Engineer: How does a small protein hold on to an exposed strand edge surrounded by both greasy and charged side chains? That is the problem posed by this site on a DUF6265 domain-containing protein from Chitinophaga.

The target is: MVRKLLYSSSLLIIFCLNAATAQVTNADFHYLDRMEGNWAMHTKRSTFREIWTRINADSWQGISWRIVGNDSVKQDEMKVLRTSEGIFYTIAAVTDPQNGQPIRFKLRVLKTIGFVAENTGSNYPQKITYRWKDDKHMDAHFEGKQEKTFSEIILQYVKE

The starting minibinder is: MRIIRVPPEDVEAVIAAQGGSPEVLPPREDDPDRVVLAYPDAEDDGPPGVSPRESVERVLERVA

This is the structural model for those sequences.
Amino acid sequence: MVRKLLYSSSLLIIFCLNAATAQVTNADFHYLDRMEGNWAMHTKRSTFREIWTRINADSWQGISWRIVGNDSVKQDEMKVLRTSEGIFYTIAAVTDPQNGQPIRFKLRVLKTIGFVAENTGSNYPQKITYRWKDDKHMDAHFEGKQEKTFSEIILQYVKE
Amino acid sequence: MRIIRVPPEDVEAVIAAQGGSPEVLPPREDDPDRVVLAYPDAEDDGPPGVSPRESVERVLERVA
Repeated sequence: MVRKLLYSSSLLIIFCLNAATAQVTNADFHYLDRMEGNWAMHTKRSTFREIWTRINADSWQGISWRIVGNDSVKQDEMKVLRTSEGIFYTIAAVTDPQNGQPIRFKLRVLKTIGFVAENTGSNYPQKITYRWKDDKHMDAHFEGKQEKTFSEIILQYVKE
Repeated sequence: MRIIRVPPEDVEAVIAAQGGSPEVLPPREDDPDRVVLAYPDAEDDGPPGVSPRESVERVLERVA
């Protein structure tokens, strides 16, 4: 009787371990090399840019801009950080620095084609997706839900 | 591009609160209960002084 119970417990442990192997690893951080550069989205009145630079082996910094004529306004400061607890995307609005504490999103997917980062404690954004469609095209996708309304924005960038 | 997905009964109120002229599209197959409102980038920069990311947050505040 005791031997049968031990076998059943061992099998359950094995299944739980296999489910955990889908997580983003420290080695996956190099896929972020595709994000480096000056990315632009041109609208009727503005140019929006995300400019991504590697800061060190464990971090990237992004700065977003809105440009209208001769006026350039910094919008958000972003980071992607490799830590002992995982890889995190952070974003803080520059326009309100006292209330602009960085919001932190854990990377759940990181591949050659892009990444997905989530913070389920937030309504908006709750999920952030970057997709590298090819070497010159990157989508940044911010989404969240409150009550029955789902809202998202997709910023479609071209590398310049 | 900004995309807002809302129950059909809320479409008029969301358009009124958001402003502009979205393209109204049928629901997605994976989200059949919500109508799609799409604001193309070329026609709508969003409010002045607000990032594109923040402009979506304002929609959620108004319909909550």

Analyst: Nothing here is measured; structures and effects on binding are all computed. The binder's first strand pairs with the backbone of target Phe150, Glu152 and Ile154. An acidic loop meets target Arg45 and Arg66, and the second helix lies against target Tyr124, Phe142 and Ile153.

Engineer: With Arg34Glu, Glu57Asp and Ala64Gly, is the binder stronger or weaker?

Analyst: Much weaker, by prediction, so the start remains the running best. Originally, binder Arg34 hydrogen-bonds to the backbone of target Lys148, while Glu57 and Ala64 touch target Tyr124 and Gln146. The mutant cannot be placed reliably, and no single replacement can be blamed.

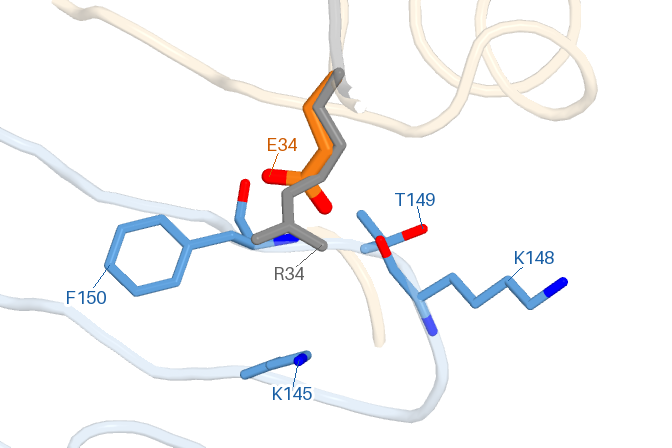
Arg34Glu is overlaid on the earlier pose near target Lys145, Lys148 and Phe150, with the old side chain gray, the new one orange and target residues blue. Dashes in these pictures mark polar contacts in a single prediction; only those that persist from model to model count as bonds in the text.

Engineer: Does Ala64Ser improve affinity?

Analyst: No, predicted affinity is steady, and alanine stays. Either small side chain at the binder's end rests against target Gln146, so the hydroxyl seems to add little.

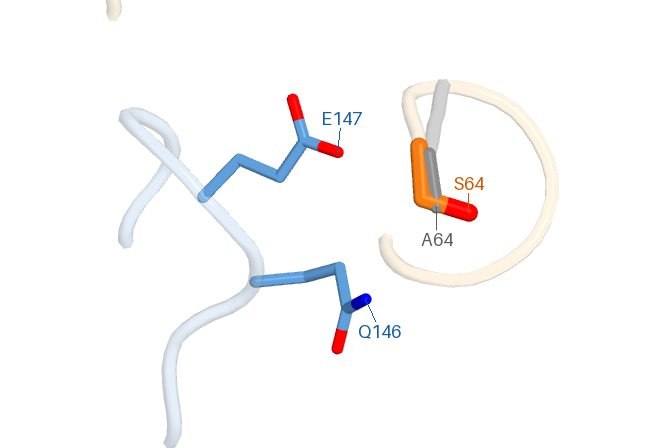
Ala64Ser is shown with target Gln146 and Glu147.

Engineer: Tighter or looser after Glu57Arg and Ala64Arg?

Analyst: Tighter in the model, and both carry forward. Helix position 57 still touches target Tyr124, while binder Arg64 keeps the contact with target Gln146 and adds a hydrogen bond to Thr149. The pose shifts too, moving binder Met1 from target Ile154 to Gln156. The credit cannot be divided between the replacements.

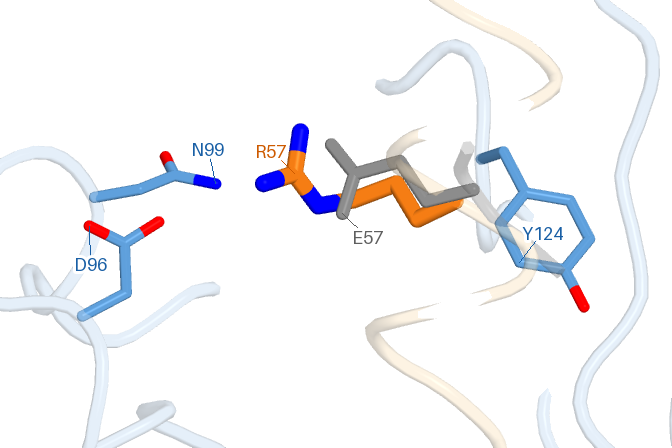
Glu57Arg is shown with target Asp96, Asn99 and Tyr124.

Engineer: Is Leu60Met likely to gain or lose affinity?

Analyst: Neither is expected, so leucine stays. Both helix side chains lie against target Tyr124 and Ser151, and methionine also reaches Gly144 and Lys145. Either hydrophobic residue apparently covers this patch adequately.

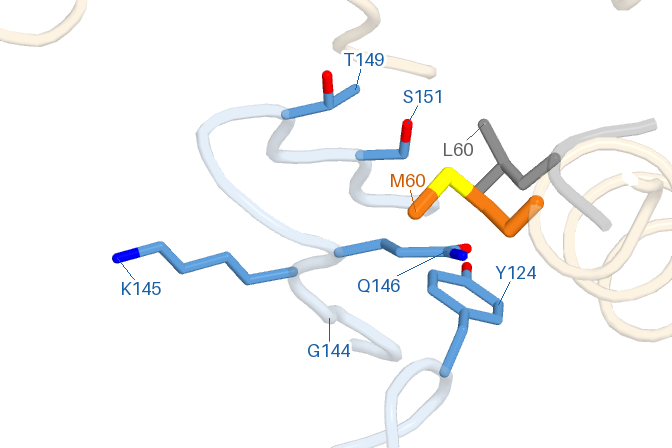
Leu60Met is shown with target Tyr124, Gly144, Lys145 and Ser151.

Engineer: Would Pro7Arg with Arg57Glu make a stronger or weaker binder?

Analyst: Far weaker, as modelled, and neither is kept. Binder Pro7 touches target Thr149, whereas arginine in that loop puts a positive charge beside target Lys148. Binder position 57 returns an acid to target Tyr124, and the strand pairing slips back. Charge repulsion may contribute, but it is not isolated.

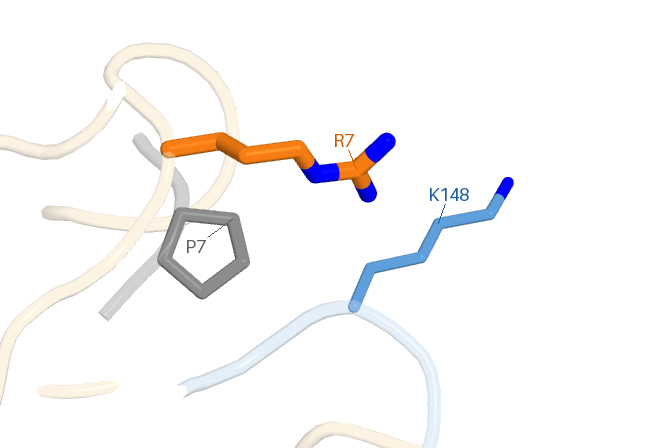
Pro7Arg is shown near target Lys148, with the old binder overlaid on the new pose.

Engineer: Do Arg2Gln, Gly49His and Arg57Met improve affinity?

Analyst: Yes, computed affinity improves, and this becomes the running best. Strand position 2 trades contact with target Met41 and Leu155 for a hydrogen bond to Ser151. Loop position 49 leans on target Thr95 instead of bonding to it through the backbone, and binder Met57 offers target Tyr124 an uncharged, greasy neighbour. The pose shifts, restoring the starting strand pairing. Any of these could help.

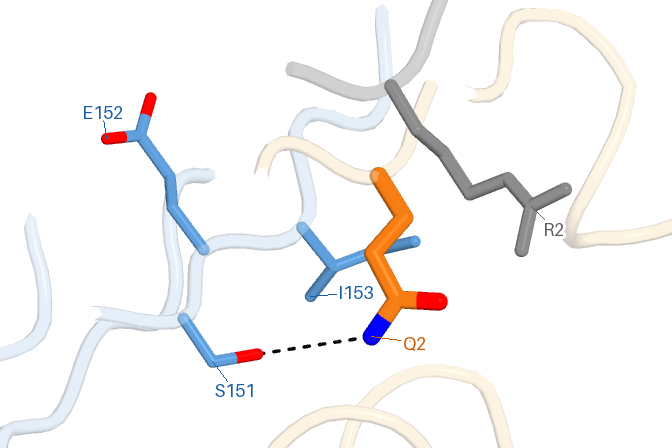
Arg2Gln is shown with target Ser151, Glu152 and Ile153, the old binder overlaid on the new pose.

Engineer: Tighter or looser with Pro7Trp, Asp45Gln and Gly46Glu?

Analyst: Much looser by prediction, so all are dropped. In the running best, these loop residues respectively touch target Lys148, form a salt bridge with Arg45 and make a backbone hydrogen bond to Arg66. The mutant has no dependable placement. Losing the charge pair or crowding a loop could be responsible.

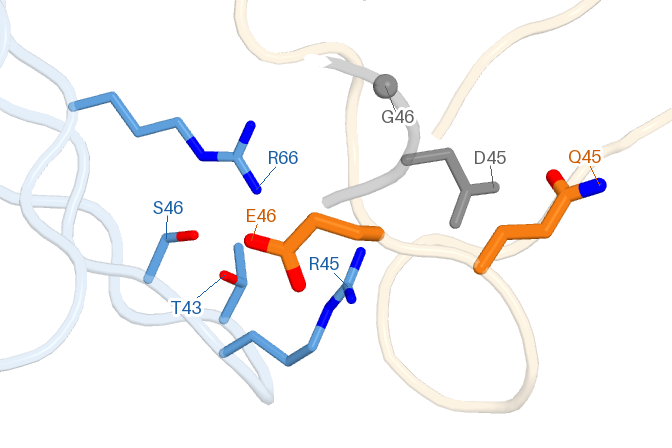
Gly46Glu and Asp45Gln are overlaid on the earlier pose near target Thr43, Arg45, Ser46 and Arg66.

Engineer: Assess whether Glu43Trp gains or loses affinity.

Analyst: It is expected to lose affinity, and glutamate stays. This loop residue lies across target Met41, Phe48, Ile153 and Leu155, and tryptophan keeps all but Met41. The patch is hydrophobic, but a large rigid ring may fit it less well than glutamate's flexible stem.

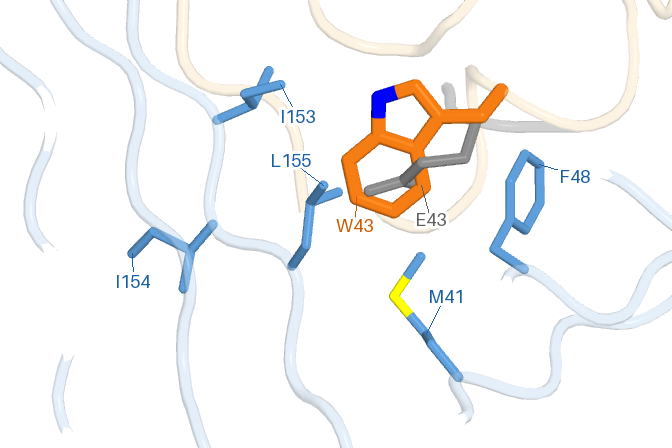
Glu43Trp is shown with target Met41, Phe48, Ile153 and Leu155.

Engineer: If Asp31Gly and Arg53Met are made, is the result stronger or weaker?

Analyst: Far weaker in the model, and neither is kept. Binder Asp31 only grazes target Phe150 from a loop, but helical Arg53 pairs with target Asp76 and lies against Ile91, Pro125 and Phe142. No reliable complex emerges for the mutant. Methionine cannot make that salt bridge, which is the likelier cause, though unproven.

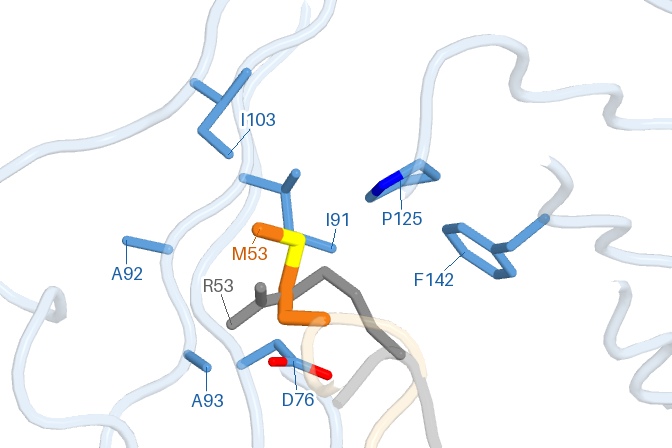
Arg53Met is shown with target Asp76, Ile91, Pro125 and Phe142.

Engineer: Does Arg5Met improve affinity?

Analyst: No, modelled affinity holds, and arginine stays. Both residues touch target Phe150 and pair with its backbone. That hydrogen bond needs no particular side chain, which may explain the tolerance at this strand position.

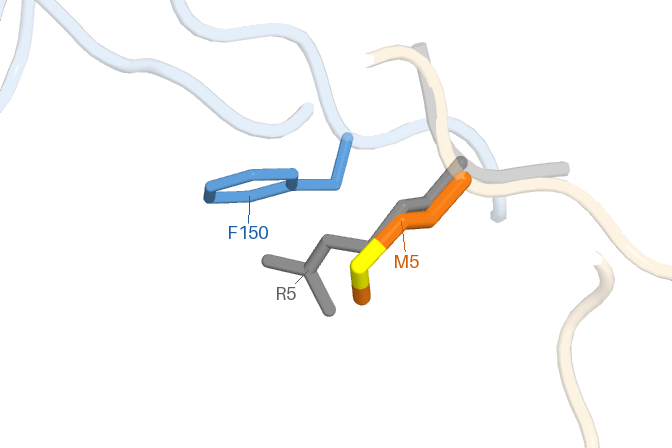
Arg5Met is shown with target Phe150.

Engineer: Tighter or looser after Gln2Val, Ile3Arg and Pro52Tyr?

Analyst: Much looser, as computed, so the running best stands. Strand position 2 exchanges its hydrogen bond to target Ser151 for contact with Ile153, and binder position 3 stays paired with target Glu152. In the helix, tyrosine meets target Phe48, Ile153 and Leu155, just as proline does. Its bulk may be awkward, but the contacts do not explain so large a loss.

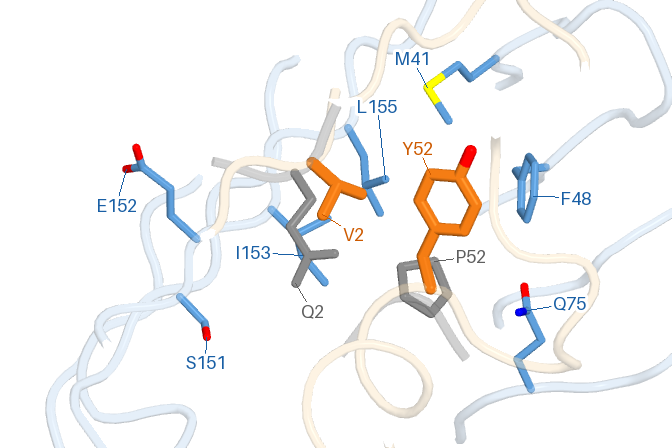
Pro52Tyr and Gln2Val are shown with target Phe48, Ser151, Ile153 and Leu155.

Engineer: Should Met57Glu gain or lose affinity?

Analyst: It is predicted to lose, so methionine stays. Both touch target Tyr124, although a few contacts elsewhere disappear. This single replacement suggests that an acid suits the aromatic neighbour less well, consistent with the earlier mutants at binder position 57.

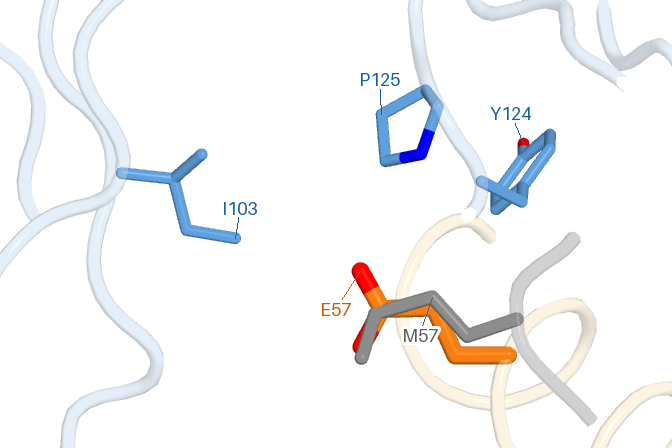
Met57Glu is shown with target Ile103, Tyr124 and Pro125.

Engineer: Would you call the binder stronger or weaker with Gln2Lys, Asp44Glu and Val50Pro?

Analyst: Far weaker by prediction, and none carries forward. Binder Asp44 hydrogen-bonds along the target loop from Thr43 to Ser46 and forms a salt bridge with Arg66. In the shifted pose, the longer glutamate merely touches target Lys44. Binder positions 2 and 50 also lose their hydrogen bonds to target Ser151 and Gln75, so several causes are plausible.

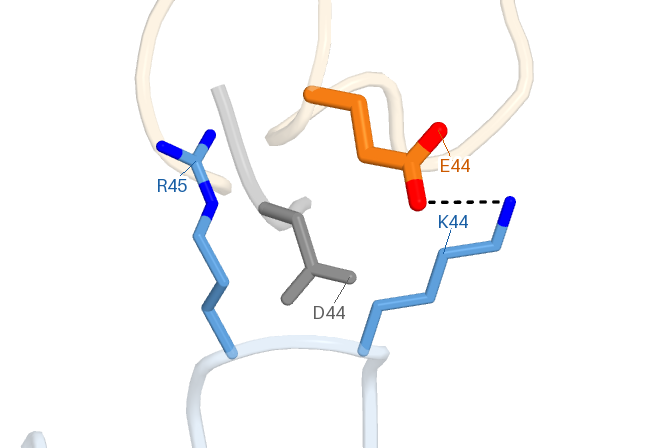
Asp44Glu is shown with target Lys44 and Arg45, the old binder overlaid on the new pose.

Engineer: Does Gly46Val improve affinity?

Analyst: Yes, predicted affinity improves greatly, making this the running best. The loop residue keeps the same backbone hydrogen bond to target Arg66, so its own contacts do not explain the gain. Valine may restrict a flexible loop to a useful shape. Elsewhere, binder Arg5 gains a salt bridge with target Glu143, and target Ser151 bonds to the backbone of binder Val56 instead of to binder Gln2.

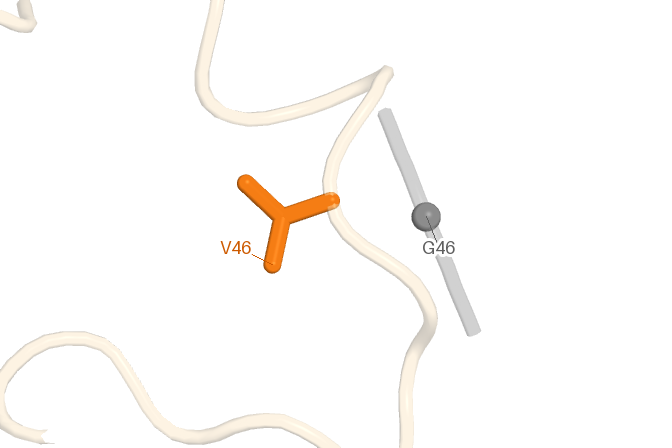
Gly46Val is shown with no target residue near enough to draw.

Engineer: Tighter or looser after Val56Lys?

Analyst: Looser in the model, so valine stays. From the helix, it nestles against target Phe142, Glu143 and Ser151 through Ile153, whereas lysine only brushes Ser151 and Ile153. A compact hydrophobic side chain probably fits this strand surface better than a long charged one.

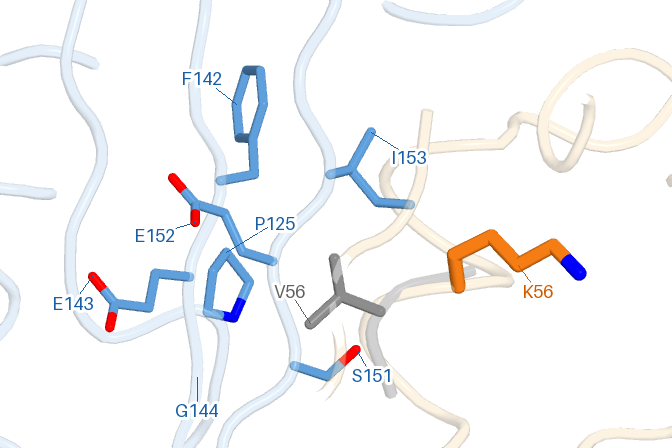
Val56Lys is shown with target Phe142, Glu143, Ser151 and Ile153.

Engineer: Assess Asp44Pro with Arg64Glu: gain or loss?

Analyst: A large loss is expected, and neither is kept. Binder Asp44 gives up its hydrogen-bond network, while Arg64 has only a glancing contact with target Gln146 to lose. Neither new residue holds a steady contact, and the pose shifts. Proline lacks both a carboxylate and a backbone NH, so I suspect position 44, though it is never changed alone.

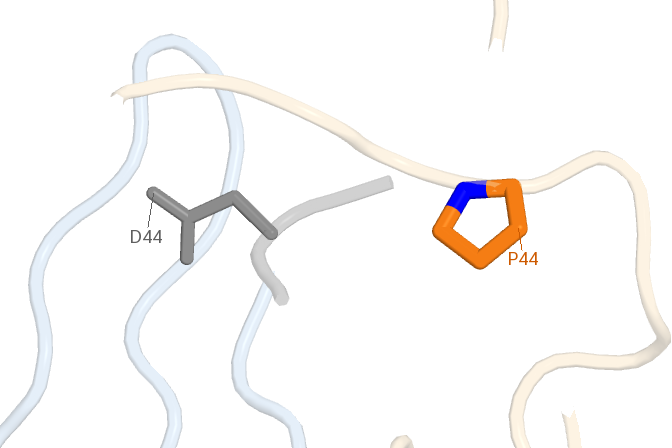
Asp44Pro is shown with the old binder overlaid on the new pose and no target residue near enough to draw.

Engineer: Which design ranks highest overall?

Analyst: The one carrying Arg2Gln, Gly46Val, Gly49His, Glu57Met and Ala64Arg, which is predicted to bind far better than the start, with a confidently modelled interface.

Its sequence is: MQIIRVPPEDVEAVIAAQGGSPEVLPPREDDPDRVVLAYPDAEDDVPPHVSPRESVMRVLERVR

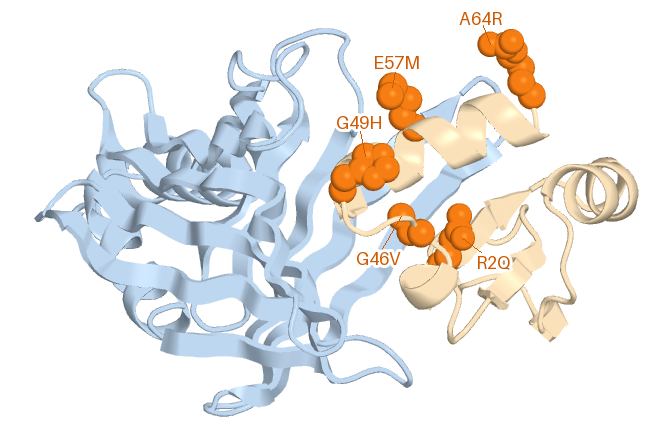
The final complex shows the target in pale blue and the binder in pale orange, with side chains that differ from the start as orange spheres.

Engineer: What does this target want from a binder?

Analyst: The predictions favor backbone pairing from binder positions 1, 3 and 5 to target Ile154, Glu152 and Phe150. On the helix, they favor compact valine at 56, methionine over glutamate at 57, and leucine or methionine at 60. In the loop, valine at 46 is strongly preferred to glycine.

Binder Asp44, bonding to the target's Thr43 to Ser46 loop, and binder Arg53, paired with target Asp76, also look worth preserving, though that evidence comes from combined replacements. On the binder, the predictions argue against tryptophan at 43, lysine at 56 and an acid at 57, and more tentatively against a positive charge at 7 or a bulky ring at 52.